Mutation studies of a minibinder against MinC

The target was the probable septum site-determining protein MinC from Negativicutes, and the sequence used may represent a single domain of it. The site spanned two regions distant in sequence: exposed strands and an aromatic patch toward the N-terminus, and a group of strands and loops toward the C-terminus. The binder was a 70-residue miniprotein.

Target sequence: MNEVVFKGSRSGLKMILTNTIDFATNENLIRQKLDASFKFFEKGTVIHLDADWLSELQKEKLEKLFDEYGLILQNAENDDSAENHATADNANSDSADNGMKMPLKTTVINQTIRNGQEVISDGSVVINGNVNPGATVIAAGNIDIHGACRGIVHAGAFGNIKATVSASYLIPMQIRIADMVARAPDKCMSKEDAPYPEKAYVSDGQIILEQLTGRR

Starting binder: SYDDYPDEFDLEPVLAVLKSLPDYESKLFPPIRRGRISYLSAEARNKDGKILDLFFYFPKGKMELEIREQ

Predicted starting complex, target first:
């Protein structure tokens, strides 16, 4: 039986099609699947498709179909066509400064951020202390915590997808980088689950946690 | 060491769980990998403002679910 199947993978979400029925029937099955499931995806969610037997016109029709549901279909053969540009939401902000460059501001906080406290910075933040459960740190740039991160951290808050979060023990309730969100289950909330300093960053449409090698 | 977590897993069981919560509006987030464990998370919110965090694991390719109330 031919079905449209969604899968999760290391590179994000993808749709699997079979090459055994005509396109019009496939398109109807895809529409039925999207009708049943689109509401569970955030607007702008990317779903990948690797279906090299489809014509460029057929791929374009599927891209438009996903757009009707607020989703982005990304075809594998188009990945080489420079798809990683951030939408230039800041393109209008501007260039009043004509070639002058200012260093990114970094705020250094030499204390623990406690439950109910909120740090908001229009640059990067360095915290020499912990970020406790119930605390929130929001930064336009990077967040670097010299201690345990157990709270909510949001780096790149104005859309900088290249921003990062690092900590000596990165065990947060939630990480956001630009518009990407990751939450940690209870299974991953102890220091034993983060035995080394880690950095979180965005790669291939998902947040990756990676060990920092400079512990010595 | 733990059981293998596959690089790819079916979303249908996940969507079935979300559909089983009709009083909640649920949103699924992209997968995350931490070490050897890959998981999905979702947030479910009802009209009273109650929030559930759902975490989906796939040890040996079989879904396991953890629910956390906020």

All structures and changes in binding were computed predictions, and none was checked by measurement. A script made each candidate by mutating the incumbent, the best design up to that point. Mutations always refer to the binder.

The first candidate was L18I/K27Q. Binder L18, in the helix, rested on target F40, while binder K27, in strand 2, hydrogen-bonded to the backbone of target K39 and lay against target E42. Compared with the starting design, its predicted binding was judged far worse, and it was dropped. I18 still touched target F40, and Q27 moved its hydrogen bond to the backbone of target F41. Binder L15 and S26 both lost contact with target F40, so looser packing around that ring may have contributed, though neither mutation was tested alone.

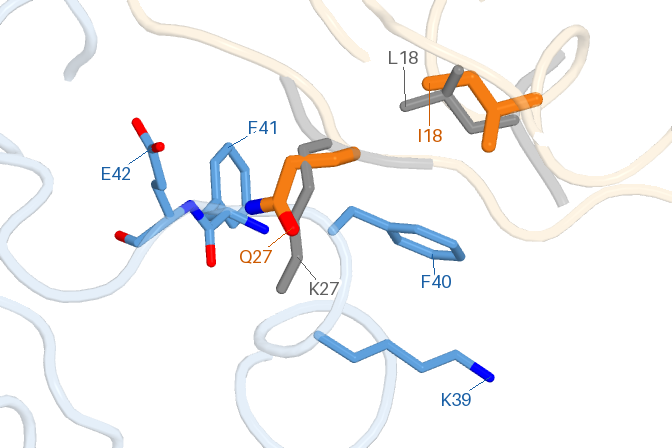
K27Q and L18I beside target K39, F40, F41 and E42, with old side chains in gray, new ones in orange and target residues in blue. Dashes in these pictures mark polar contacts in a single prediction; the text goes by what most predictions agree on, which may be fewer bonds.

F29L changed a loop residue that had leaned on target V181 and R183. Upon this mutation, the complex was predicted to form more readily, and the candidate became the incumbent. L29 kept only the contact with target R183, but nearby binder P31 gained a backbone hydrogen bond with target I207, and binder L15 reached target F41. The smaller hydrophobic side chain may have let the loop settle against the target strand.

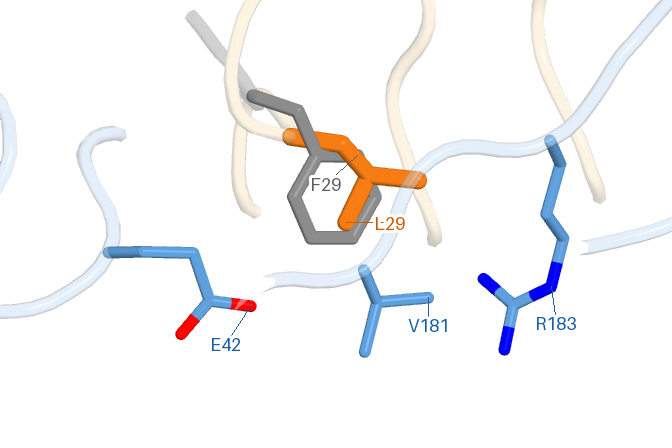
F29L with target E42, V181 and R183.

F9H/R34K/F55V altered three strands. Binder F9 paired its backbone with target G8, and binder F55 covered target R183, A184 and P185. Binder R34 formed a salt bridge with target E198 and hydrogen bonds to the backbone of target L170 and D193. After these mutations, the binder showed a large loss in predicted affinity, and the incumbent stayed. H9 and V55 kept the same partners, while K34 kept the salt bridge but lost target L170. Lysine offers fewer hydrogen-bonding directions than arginine and valine covers less surface than phenylalanine, so either could have mattered.

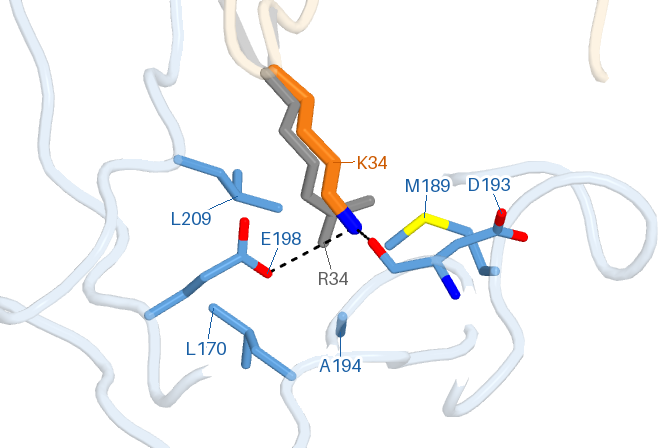
R34K among target L170, D193, E198 and L209.

Next came E8D/K27R/L28M. Binder E8, in strand 1, formed salt bridges with target K7 and K14. In strand 2, binder K27 bonded to the backbone of target K39, and binder L28 paired with target F40 and touched target F41. Modelled engagement of the target waned sharply, and the candidate was discarded. D8 reached only target K14, R27 exchanged its hydrogen bond for a salt bridge with target E42, and M28 kept the backbone pairing. Binder D10 also lost target K7, and binder P31 and I32 lost target I207. The shorter reach of aspartate was one plausible cause among several.

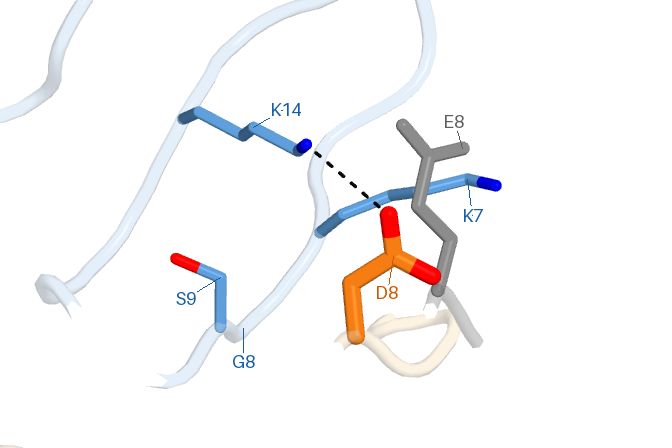
E8D with target K7, G8, S9 and K14.

E43M/R68W replaced two charged strand residues. Binder E43 had paired with target R183, and binder R68 with target D186 and the backbone of target A184. Versus the incumbent, the candidate was predicted to bind worse and was not kept. M43 found no lasting partner, and W68 lay on target P185. That hydrophobic contact probably did not repay the lost salt bridges.

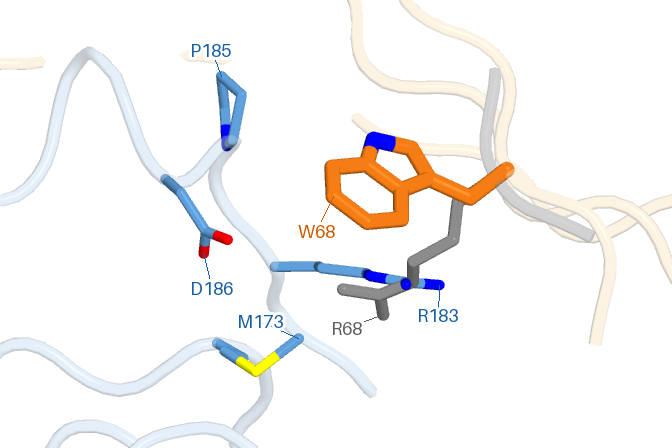
R68W near target R183, P185 and D186, with the old binder overlaid on the new pose.

In F9Y/E66Q, binder F9 had lain along target G8, and binder E66, in strand 6, had sat near the like charge of target D186. Set against the incumbent, its computed binding was judged better, and both mutations were carried forward. Y9 made the same contacts as before, Q66 hydrogen-bonded to target D186, and binder G35 gained hydrogen bonds to target R10 and L209. Relief of charge repulsion was a reasonable explanation, although the tyrosine's share was unknown.

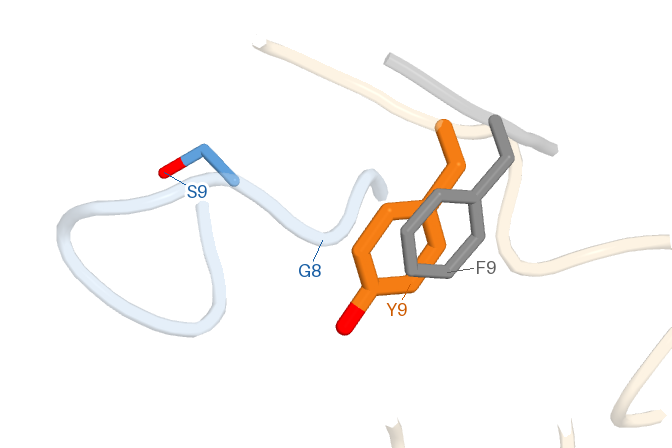
F9Y beside target G8 and S9.

L18W/R34Y put aromatic rings at two positions. Binder L18 had touched target F40, and binder R34 had held target L170, E198 and L209. With these mutations, the modelled complex formed far less readily, so the incumbent remained. The binder shifted on the target, with W18 spreading across target A36, S37, K39 and F40, and Y34 retaining only target L209. The bulky indole may have displaced the helix, while tyrosine could not replace arginine's charge.

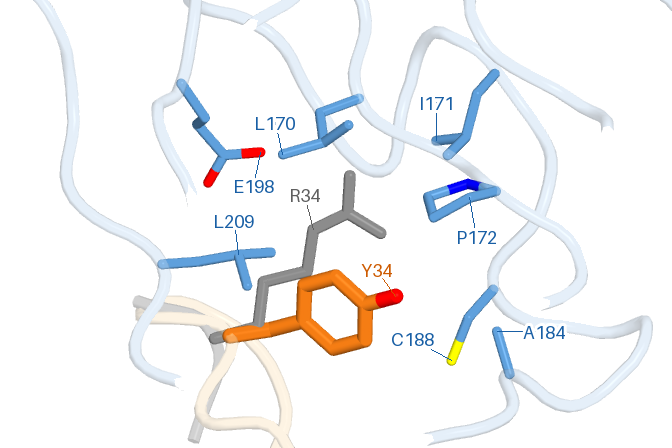
R34Y with target L170, P172, E198 and L209.

Y9H/D53A changed binder Y9, which rested on target G8, and binder D53, which only grazed target R183 from strand 5. Afterward the binder showed a steep loss in expected affinity, and neither mutation was retained. H9 kept the backbone bond to target G8 but no longer packed there, and A53 stayed marginal. Binder E8 lost target K7, and binder P31 lost target L13 and I207. Histidine at position 9 had now appeared in two large losses, which suggested a preference for a larger, more hydrophobic ring without proving it.

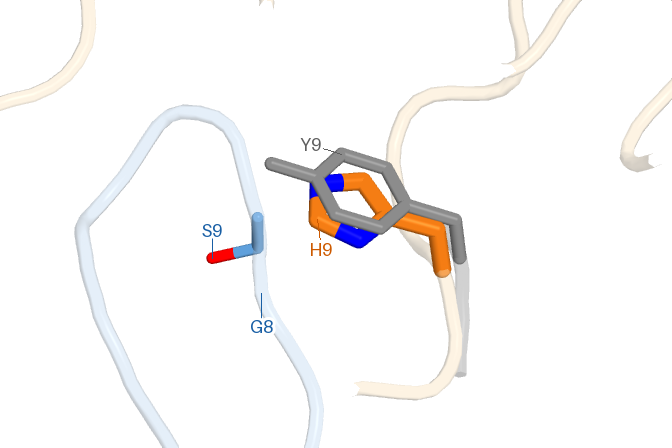
Y9H beside target G8 and S9.

K19E/P30W/I32M followed. Binder K19, in the helix, had touched target F40, binder P30, in the loop, target M180, and binder I32, in strand 3, target A182. Predicted engagement of the target intensified, and this candidate became the incumbent. E19 added a salt bridge with target K39. W30 lay against target E42, T45, M180, V181 and G205 and paired its backbone with that valine, while M32 extended to target I207 and L209. A ring spanning both regions of the site, a longer hydrophobic side chain and a complementary charge could each have helped.

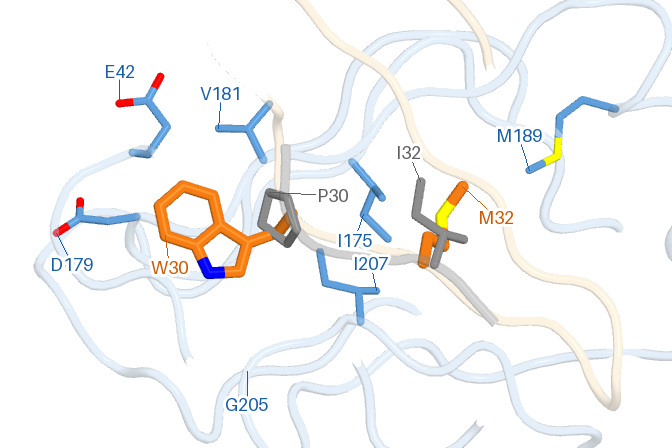
P30W and I32M among target E42, V181, G205 and I207.

I37K changed a strand 4 residue with no persistent target contact. Versus the incumbent, it was predicted to bind about equally well and was not adopted. K37 formed a salt bridge with target D193. Such pairs often gain little when water competes for the charges, which may have applied here.

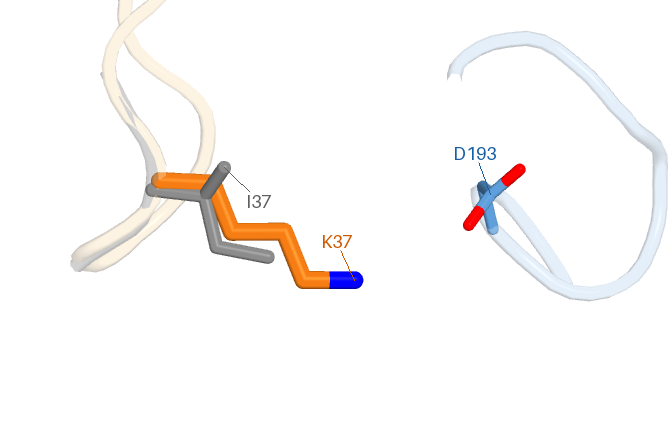
I37K with target D193.

S26G removed a strand 2 side chain at a position that only brushed target K39 and F40. Its modelled binding was judged roughly equivalent, and serine stayed. G26 remained at the fringe, and binder K27 picked up contact with target F40. The hydroxyl apparently contributed little.

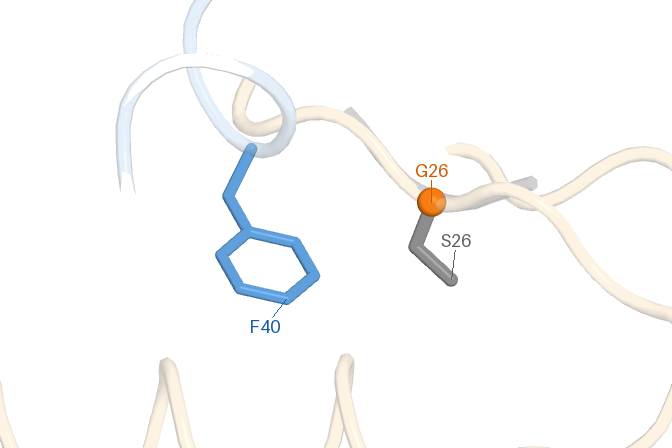
S26G beside target F40.

K60N altered a loop residue that had no regular partner on the target. The complex was predicted to form about as readily, leaving the incumbent in place. N60 found no partner either, as expected for a position outside the interface.

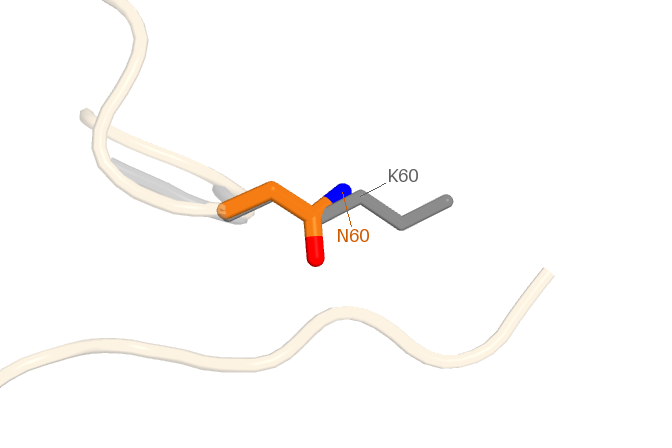
K60N, with no target residue near enough to draw.

R34P/G35N changed the end of strand 3 and the adjoining loop. Binder R34 had contacted target L170, A194, E198 and L209, while binder G35 scarcely reached target L209. After the mutations, the binder showed a loss in computed affinity and was set aside. P34 touched only target I208, and N35 just grazed target R10. Losing arginine's salt bridge and hydrogen bond was a likely cause. Every replacement of binder R34 had given up the bond to target L170, though always alongside other mutations.

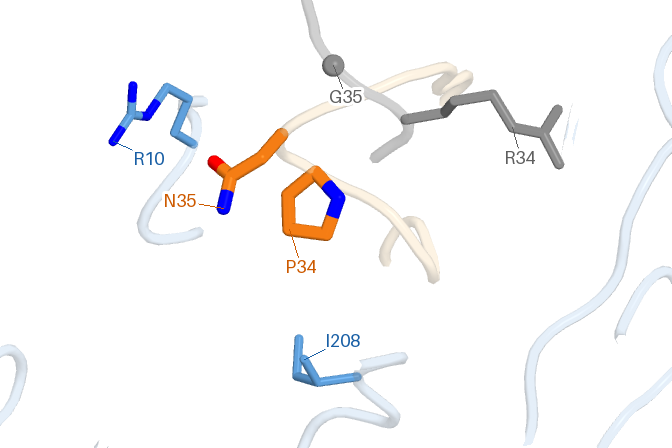
R34P and G35N near target R10 and I208, with the old binder overlaid on the new pose.

In L11Y/L29V, binder L11, at the start of the helix, had nestled among target F6, K7, L13 and F41, and binder L29 had rested on target V181 and R183. Predicted engagement waned greatly, and the candidate was rejected. Y11 kept its backbone bond with target F6 but traded target F41 for G8, and V29 hardly reached target V181. Tyrosine may have been too large and polar for its recess, and valine too short for its surface.

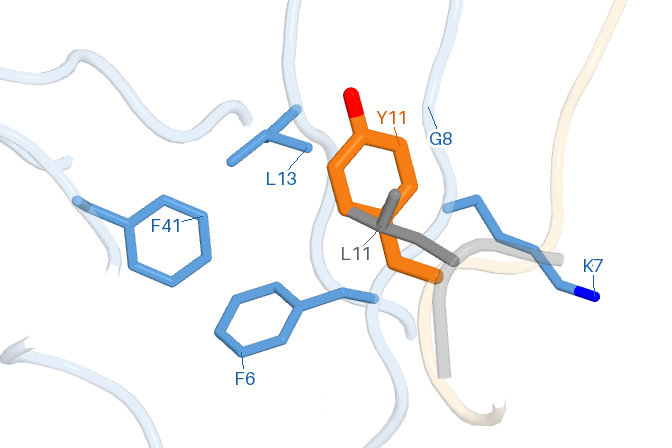
L11Y among target F6, K7, G8, L13 and F41.

E12P/L18K made two changes in the helix. Binder E12 had touched target V5, bonded to the backbone of target F6 and paired with target K33, and binder L18 had lain on target F40. Versus the incumbent, the candidate was expected to bind far worse and was dropped. Neither new residue held a stable contact. Binder L11 lost its backbone bond with target F6, and binder L15 lost target F6 and F40. Proline lacks both the carboxylate and a backbone NH, and lysine brought charge to a hydrophobic face, so both may have unseated the helix.

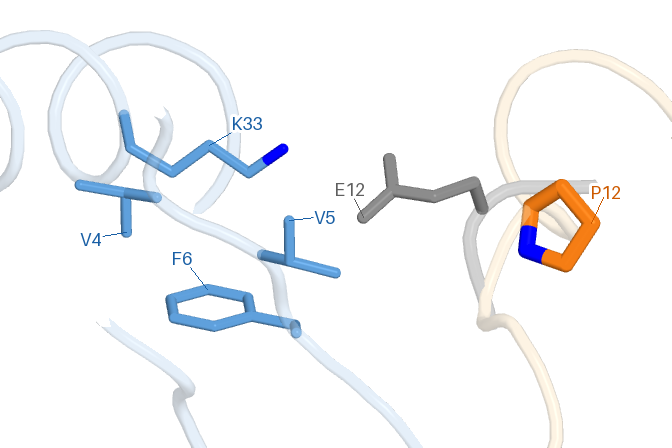
E12P with target V4, V5, F6 and K33.

L18F alone replaced the helix leucine that rested on target F40. Compared with the incumbent, its predicted binding was judged worse, and leucine was kept. F18 still touched that ring, but neighboring binder E19 lost its salt bridge with target K39. Together with the isoleucine, tryptophan and lysine candidates, this suggested that leucine's particular shape mattered as well as its hydrophobicity.

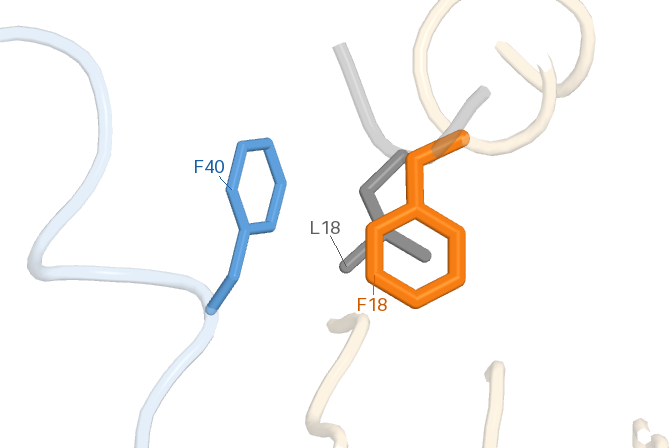
L18F beside target F40.

In L15F/K60N/Q66E, binder L15 had packed from the helix against target F6 and F40, binder K60 was free of the target, and binder Q66 by now only skimmed target P185 and K187. The modelled complex formed about as readily, and the incumbent stood. F15 added target S37 and F41, E66 paired with target K187, and N60 stayed unengaged. Binder L11 lost target L13 and F41, so the larger ring may simply have redistributed the packing. Any penalty for glutamate at position 66 appeared to depend on its surroundings.

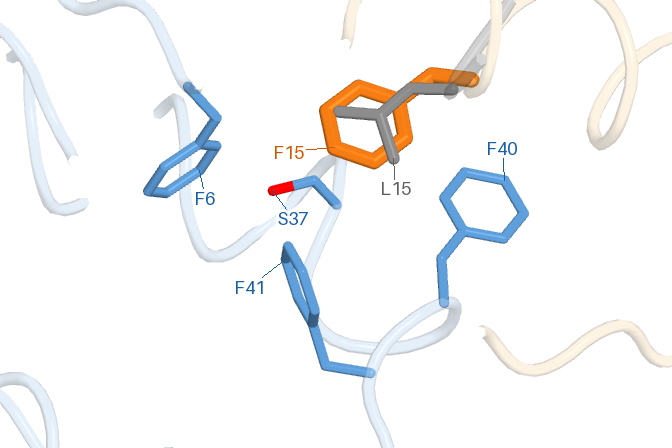
L15F among target F6, S37, F40 and F41.

The best design carried F9Y/K19E/F29L/P30W/I32M/E66Q. It was predicted to bind far better than the start, and its interface was modelled with confidence.

Final binder: SYDDYPDEYDLEPVLAVLESLPDYESKLLWPMRRGRISYLSAEARNKDGKILDLFFYFPKGKMELQIREQ

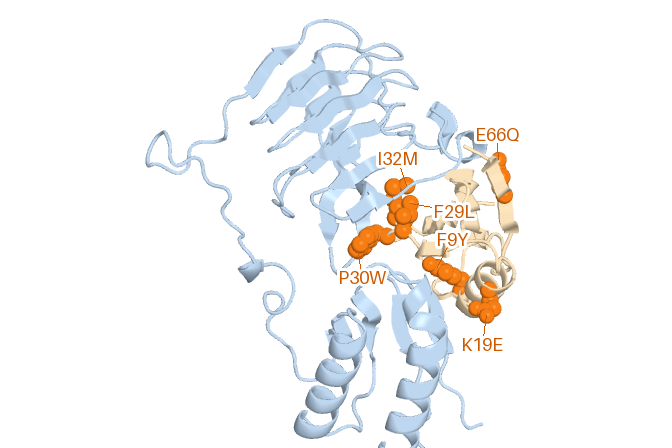
The final complex, with the target in pale blue, the binder in pale orange and side chains that differ from the start as orange spheres.

Overall, the predictions favored a binder that joined both regions of the site through backbone hydrogen bonds. Binder D7, Y9 and L11 paired with target R10, G8 and F6, binder L28 with target F40, and binder W30, P31 and R33 with the target strands carrying V181, I207 and L209. Around target F6, F40 and F41, they favored a hydrophobic helix face, with leucine at binder positions 11 and 18 and leucine or phenylalanine at 15. They preferred leucine to phenylalanine at binder position 29, the only gain traced to a single mutation. Binder Y9 and Q66, and likewise E19, W30 and M32, were favored as groups.

The favored charges were acidic binder residues at 8, 10, 12 and 19, facing target K14, K7, K33 and K39, and at 43 and 53, facing target R183, with arginine at 34 reaching target E198 and the backbone of target L170. Binder positions 26, 37 and 60 were indifferent to the changes tried. The predictions argued directly against phenylalanine at binder position 18. With less certainty, because the mutations came in combination, they also argued against other replacements there, histidine at 9, tyrosine at 11, proline at 12, valine at 29, replacing binder K27 or R34, and shortening or removing the side chains that made salt bridges.